# Reshaping a minibinder against a bacterial four helix bundle

The surface this binder covers is made of neighbouring helices, a short connecting loop and the tip of the target's N-terminus, with a mix of nonpolar, polar and charged side chains. The target is a bacterial four helix bundle protein, and the binder is a helical miniprotein of 66 residues.

Target sequence: MTPNELSDRLWHFAARVAKVVDALPDTRTGRHVAGQLIRCGTAAAPNYDEGRVAESRSDFAHKINIALKELVETEGWLKFIVIADLLSKKRLSRVGDECRQLCKILSSSVATSKGRKPTESPESQQRTTTNVPGVGGAAELIY

Starting binder: MLTDEEKFEILIENLFEFFKKQYGEDGAYVEIQYYYQFPTYESLVKEVREDKDEVGFDVEELLKNI

All structures and outcomes here come from computational prediction of the interface, and none has been confirmed by experiment. Each step makes replacements in the working design, meaning the best binder so far, and is compared with it.

## 1. Tyr34Met

Tyr34, on the binder's second helix, rests against target Ala54, Ser56, Arg57 and Phe60. With methionine in its place, predicted affinity decreases. The binder has no reliable modelled position, which suggests that the starting sequence depends on the ring to settle here.

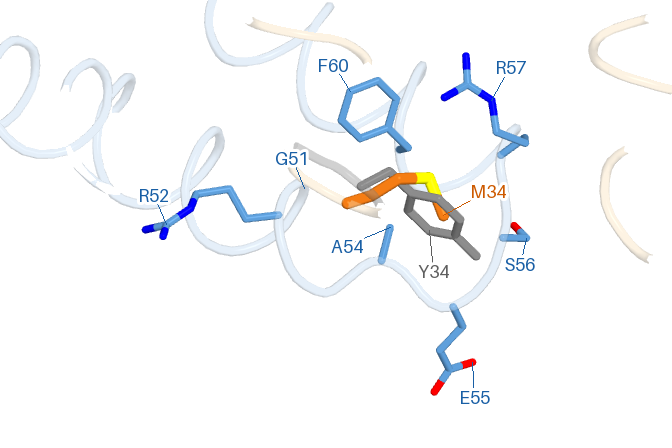
Tyr34Met near target Ala54, Ser56, Arg57 and Phe60, with the old side chain gray, the new one orange and target residues blue. Dashes in these pictures mark polar contacts in a single prediction; the text goes by what most predictions agree on, which may be fewer bonds.

## 2. Phe19Val

Phe19, on the binder's first helix, has no consistent contact with the target. Valine lowers predicted affinity. It grazes target Val110, and binder Glu54 gains a salt bridge to target Arg57. Neither explains the loss, though the larger ring may support the binder's own fold.

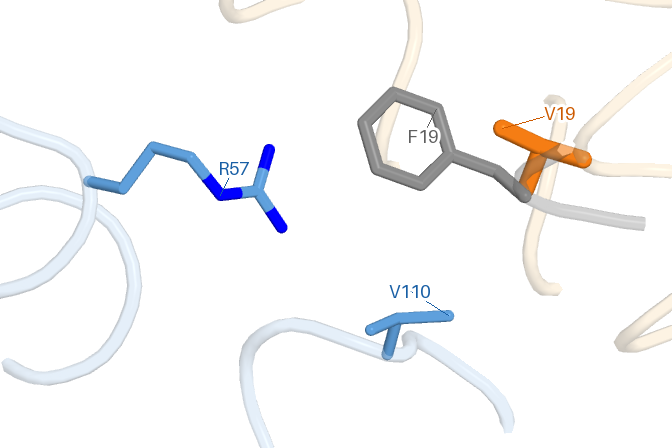
Phe19Val with target Arg57 and Val110.

## 3. Val30Thr and Gln37Val

Binder Val30 nestles among target Ile64, Ile105, Leu106 and Ser109, while binder Gln37 touches target Val53 and hydrogen bonds to the backbone of target Ala54. Predicted affinity falls sharply with this pair, and no dependable binding arrangement emerges. Threonine brings a hydroxyl to a mostly nonpolar patch, and valine cannot make glutamine's hydrogen bond, so either could be responsible.

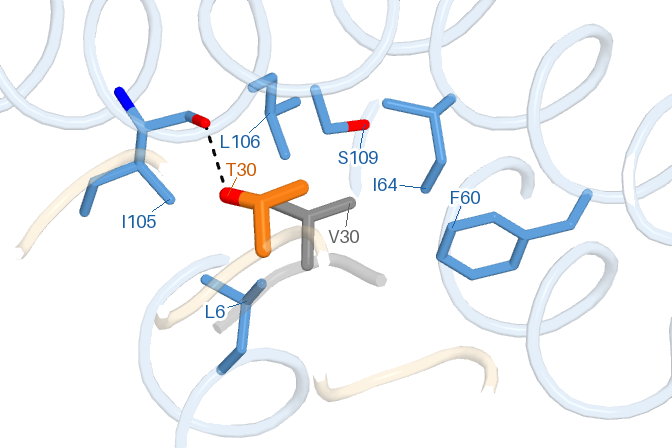
Val30Thr among target Ile64, Ile105, Leu106 and Ser109.

## 4. Val30Ala and Glu31Val

This step shrinks binder Val30 in the same patch and replaces its neighbour Glu31, which forms a salt bridge with target Arg57 and a hydrogen bond with target Ser109. The result is a large decrease in predicted affinity, with the binder's placement uncertain. Lost packing, lost polar bonds or both may be the cause.

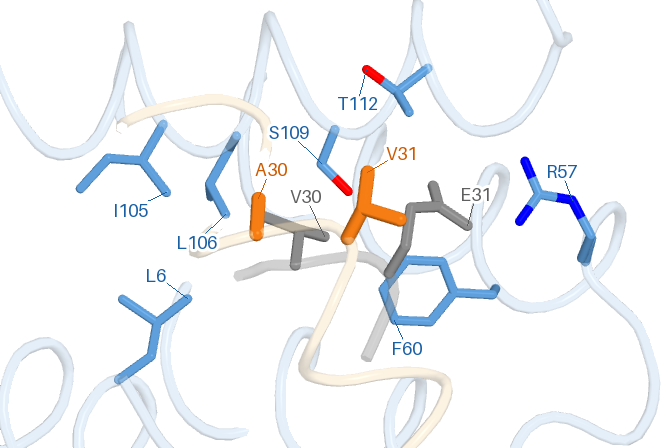
Val30Ala and Glu31Val beside target Arg57, Ile105, Leu106 and Ser109.

## 5. Glu31Asn and Tyr34Phe

Binder Glu31 and Tyr34 both meet target Arg57, one through charge and the other through packing. Replacing them together leaves predicted affinity about level. Phe34 keeps the tyrosine's partners, Asn31 hydrogen bonds to target Arg57, and binder Tyr29 gains contact with target Thr2 and Leu6. The hydroxyl and salt bridge look dispensable, although opposing effects could be cancelling. Neither replacement is kept.

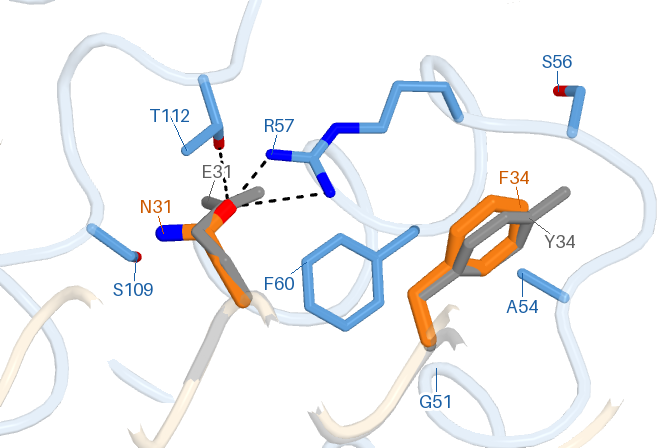
Glu31Asn and Tyr34Phe near target Ala54, Arg57, Phe60 and Ser109.

## 6. Tyr34Ser

Serine replaces the binder ring that lies across target Ala54, Ser56, Arg57 and Phe60. Predicted affinity drops steeply, and the complex cannot be modelled with confidence. Serine is probably too small and polar to cover this surface.

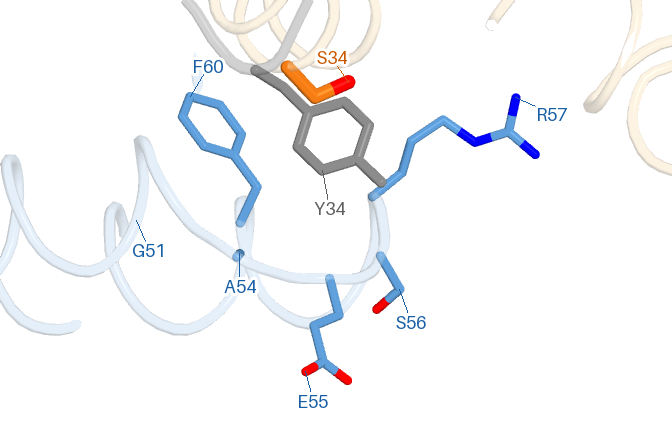
Tyr34Ser facing target Ala54, Ser56, Arg57 and Phe60.

## 7. Tyr23Phe

Tyr23, on the binder's first helix, leans on target Thr112 and Pro118. Removing its hydroxyl makes little difference to predicted affinity. Phenylalanine touches the same residues, so the ring appears sufficient. The starting sequence remains the working design.

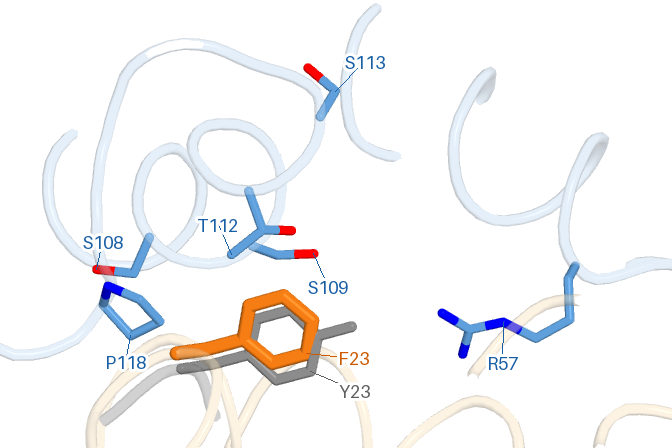
Tyr23Phe beside target Thr112 and Pro118.

## 8. Gln22Glu and Glu31Gln

Binder Gln22 brushes target Thr112, Lys117 and Pro118, while binder Glu31 bonds to target Arg57 and Ser109. Predicted affinity increases, and both replacements enter the working design.

Gln31 gives up the salt bridge but hydrogen bonds to target Arg57 and to both the side chain and backbone of target Ser109. Binder Tyr23 also reaches that serine, while binder Val30 loses touch with target Ile105 and Leu106. An amide can donate as well as accept hydrogen bonds, which may suit this spot. The new Glu22 only skims target Lys117, but its charge could contribute too.

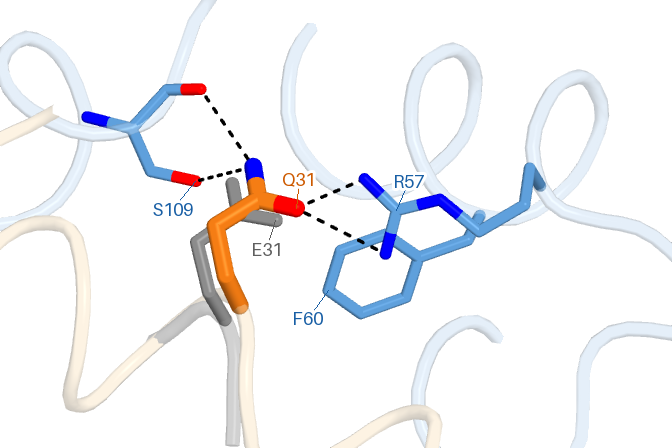
Glu31Gln with target Arg57, Phe60 and Ser109.

## 9. Tyr34Met

In the updated binder, Tyr34 still covers target Ala54, Ser56, Arg57 and Phe60. Predicted affinity is essentially unchanged with methionine, so tyrosine stays. Met34 contacts target Arg57 and Phe60, and binder Gln31 also meets that phenylalanine. The replacements from step 8 may have made the ring less necessary.

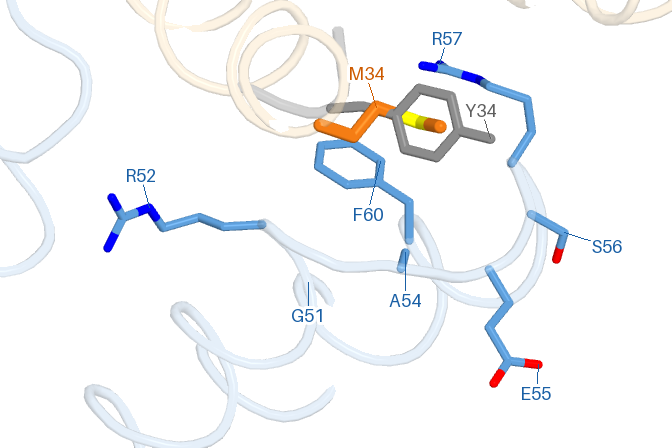
Tyr34Met beside target Ala54, Ser56, Arg57 and Phe60.

## 10. Tyr29Phe

Tyr29, on the binder's second helix, touches target Met1 and hydrogen bonds to the backbone of target Thr2. Phenylalanine raises predicted affinity and joins the working design. The hydrogen bond is gone, but the ring now lies against target Met1, Thr2 and Leu6. A fully nonpolar ring plausibly fits better beside methionine and leucine.

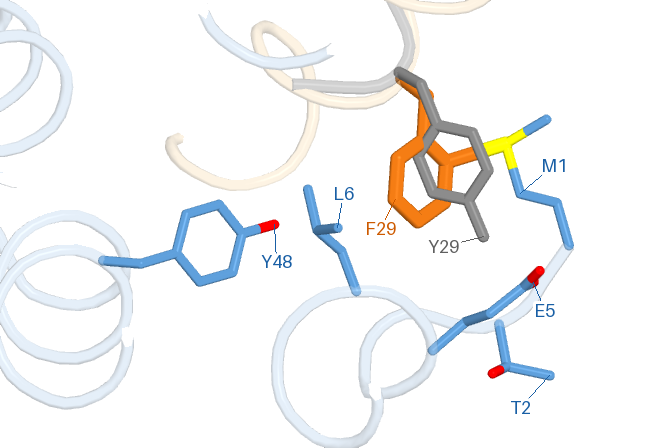
Tyr29Phe near target Met1, Thr2 and Leu6.

## 11. Asp51Glu

Asp51, on the binder's third helix, sits against target Arg57. Lengthening it by one carbon decreases predicted affinity. Glu51 still touches the arginine, and binder Phe19 joins it, but binder Glu54 and Val55 lose their contact. Since the charge is unchanged, the extra length may be disturbing the local fit.

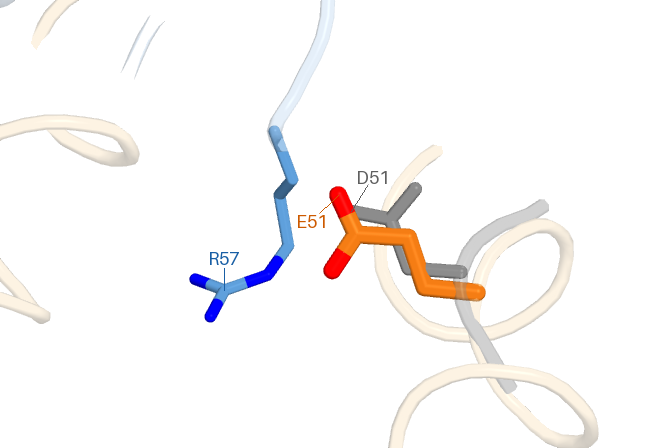
Asp51Glu next to target Arg57.

## 12. Tyr34Arg

Arginine takes the place of the binder tyrosine over target Ala54, Ser56, Arg57 and Phe60. A large fall in predicted affinity follows. Arg34 hydrogen bonds to the backbone of target Ala54 but has no contact with target Arg57, and binder Phe16 parts from target Met1. Repulsion between the two arginines is a likely factor.

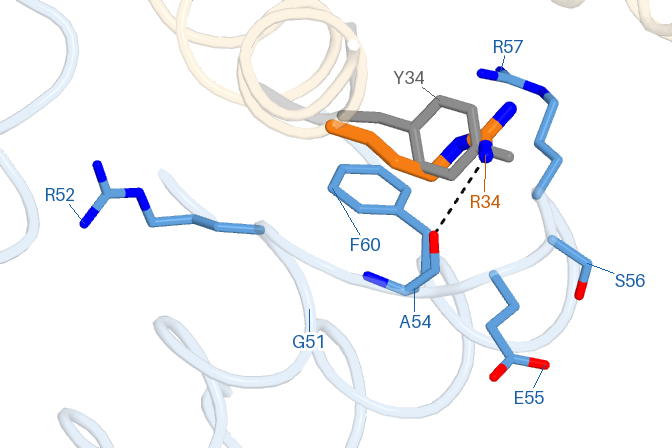
Tyr34Arg with target Ala54, Ser56, Arg57 and Phe60.

## 13. Phe29Tyr and Gln37Asn

Binder Phe29 contacts target Met1, Thr2 and Leu6, and binder Gln37 reaches target Val53 and Ala54. Together, the replacements greatly reduce predicted affinity. Tyr29 regains its bond to target Thr2, while the shorter Asn37 leaves its old partners for the backbone of target Arg52. Undoing step 10 probably explains part of the loss, and the reduced reach may add to it.

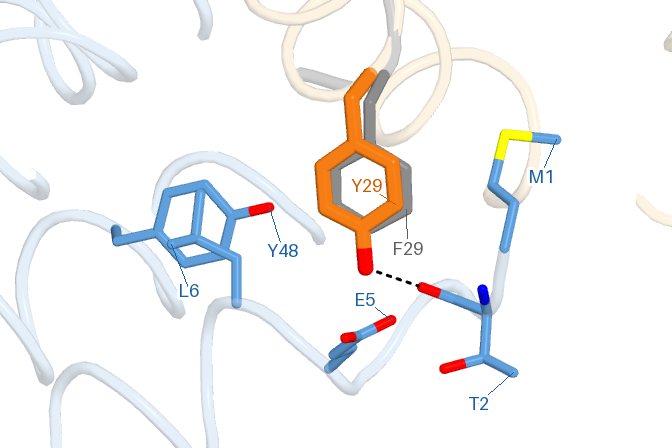
Phe29Tyr near target Met1, Thr2 and Leu6.

## 14. Glu54Val

Glu54, on the binder's third helix, lies alongside target Arg57. With valine, predicted affinity plunges and the binder's position becomes unreliable. Losing a negative charge near the arginine may matter, as may valine's weaker tendency to form helices.

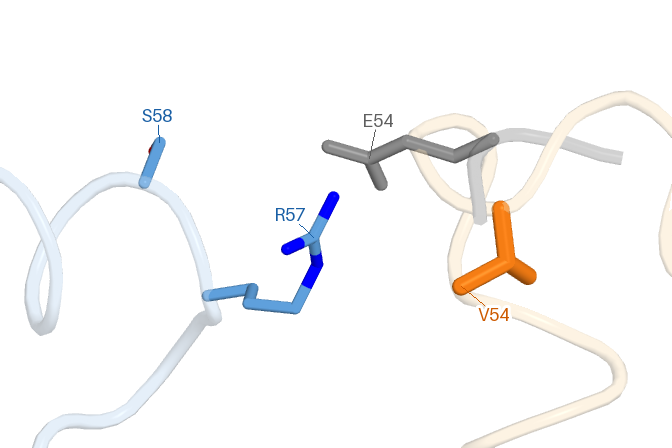
Glu54Val beside target Arg57 and Ser58.

## 15. Phe16Val and Glu22Arg

On the binder's first helix, Phe16 rests on target Met1 and Glu22 just reaches target Arg116. Predicted affinity goes down. Val16 makes no lasting contact, and Arg22 grazes target Thr112 and Lys117. New contacts elsewhere, including a hydrogen bond from binder Glu54 to target Ser58, do not compensate. The cost could come from the missing ring or from positive charge near basic target residues.

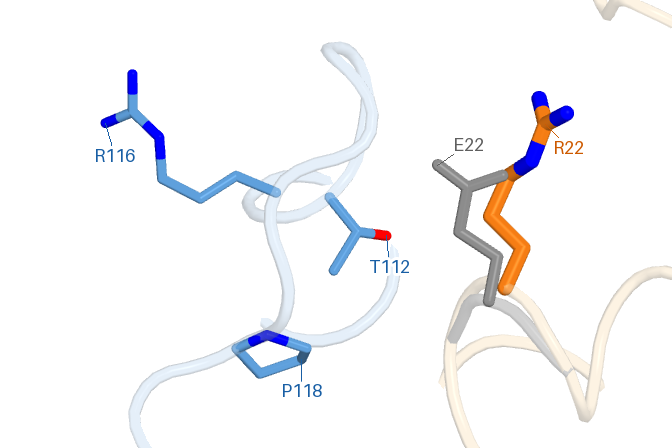
Glu22Arg with target Thr112, Arg116 and Pro118.

## 16. Tyr35Met

Binder Tyr35 makes only glancing contact with target Arg57. Methionine causes a large decrease in predicted affinity. Its own contact is similarly light, but others rearrange: alongside some gains, binder Gly27 loses a backbone hydrogen bond to target Ser108, and binder Phe16 and Glu54 lose their packing against the target. The tyrosine may help hold the binder's helices in position.

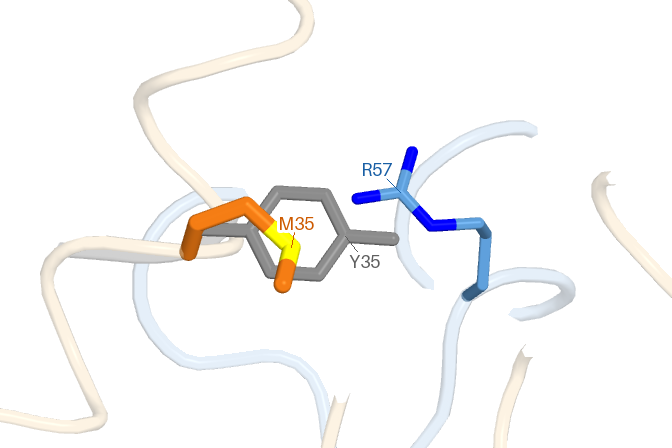
Tyr35Met near target Arg57.

## 17. Val30Gln

In the working design, Val30 is tucked against target Ile64 and Ser109. Glutamine sends predicted affinity far lower, leaving no trustworthy model of the complex. A longer, polar side chain probably fits poorly here, consistent with the losses when threonine and alanine appear in paired replacements.

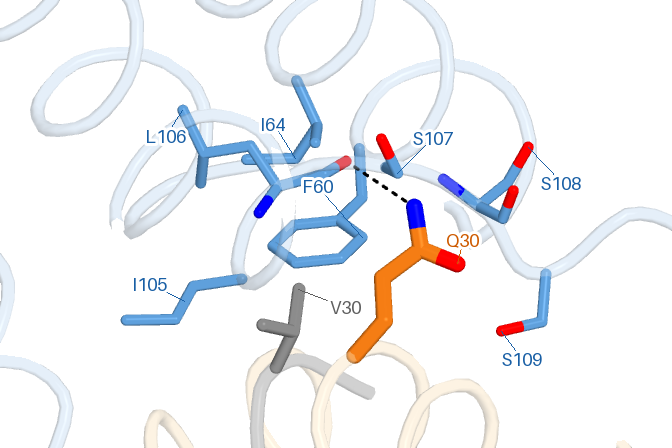
Val30Gln among target Phe60, Ile64, Leu106 and Ser109.

## 18. Asp51Gln

Binder Asp51, in contact with target Arg57, becomes a longer, neutral residue. Predicted affinity declines. Gln51 keeps the contact, and binder Phe19 again meets the arginine. Both glutamate and glutamine fare worse, which suggests that aspartate's short reach matters.

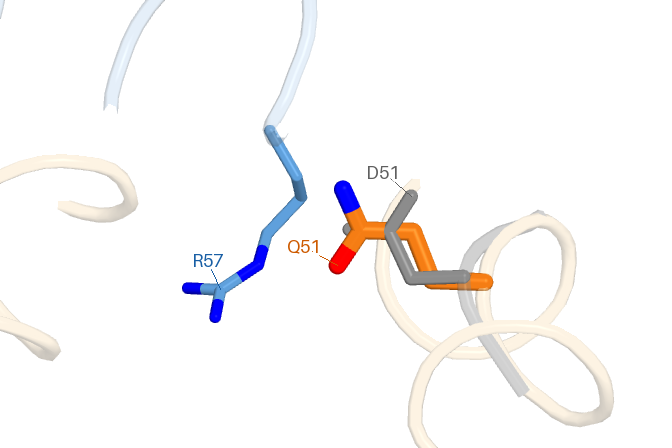
Asp51Gln next to target Arg57.

## 19. Tyr34Met

Binder Tyr34 spans target Ala54, Ser56, Arg57 and Phe60, now in a design that also carries Phe29. Methionine increases predicted affinity and is kept. Met34 presses against target Arg57 and Phe60, and binder Phe19 gains contact with that arginine.

The contacts alone do not explain the gain: Met34 has the same partners in step 9, and the Phe19 contact also appears in steps 11 and 18. Perhaps a flexible methionine pays off only once the earlier replacements steady the binder.

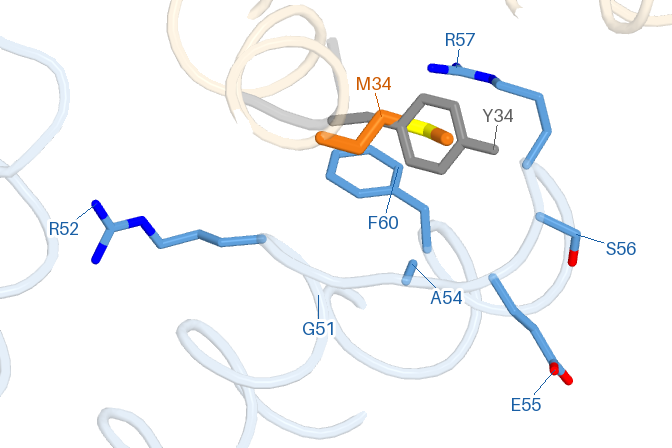
Tyr34Met near target Ala54, Ser56, Arg57 and Phe60.

## The resulting design

The best design carries Gln22Glu, Tyr29Phe, Glu31Gln and Tyr34Met. Its predicted affinity is far above that of the starting binder, and its interface is modelled with confidence.

Final binder: MLTDEEKFEILIENLFEFFKKEYGEDGAFVQIQMYYQFPTYESLVKEVREDKDEVGFDVEELLKNI

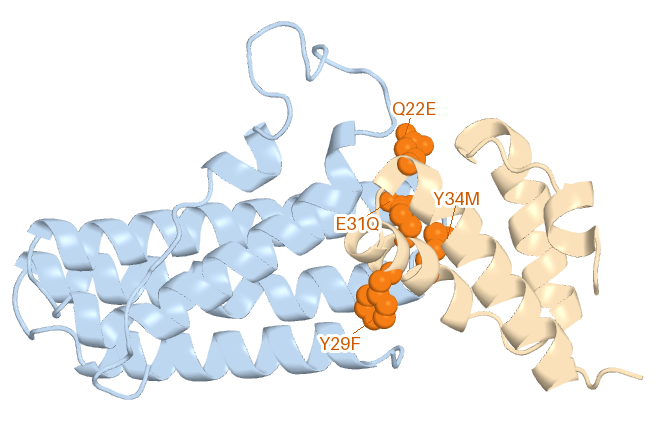
The final complex, with the target pale blue, the binder pale orange and side chains that differ from the start as orange spheres.

## What this target wants from a binder

The predictions favor an interface carried by the binder's second helix. They prefer a nonpolar ring at position 29, against target Met1 and Leu6, and a compact valine at 30, against target Ile64. Glutamine at 31 links target Arg57 and Ser109, though its benefit is seen only together with binder Glu22. Glutamine at 37 reaches target Val53 and Ala54 and appears worth keeping, also on the evidence of paired replacements.

Binder position 34 calls for a sizeable, uncharged side chain over target Arg57 and Phe60. An aromatic ring serves in the starting sequence, and methionine overtakes tyrosine only with the other retained replacements in place. On the binder's third helix, the predictions favor the short Asp51 and the acidic Glu54 around target Arg57.

They argue against serine or arginine at binder position 34, a longer side chain at 51, and a polar one at 30. They also favor keeping the rings of binder Phe19 and Tyr35, whose replacement is costly even when they have little direct contact with the target.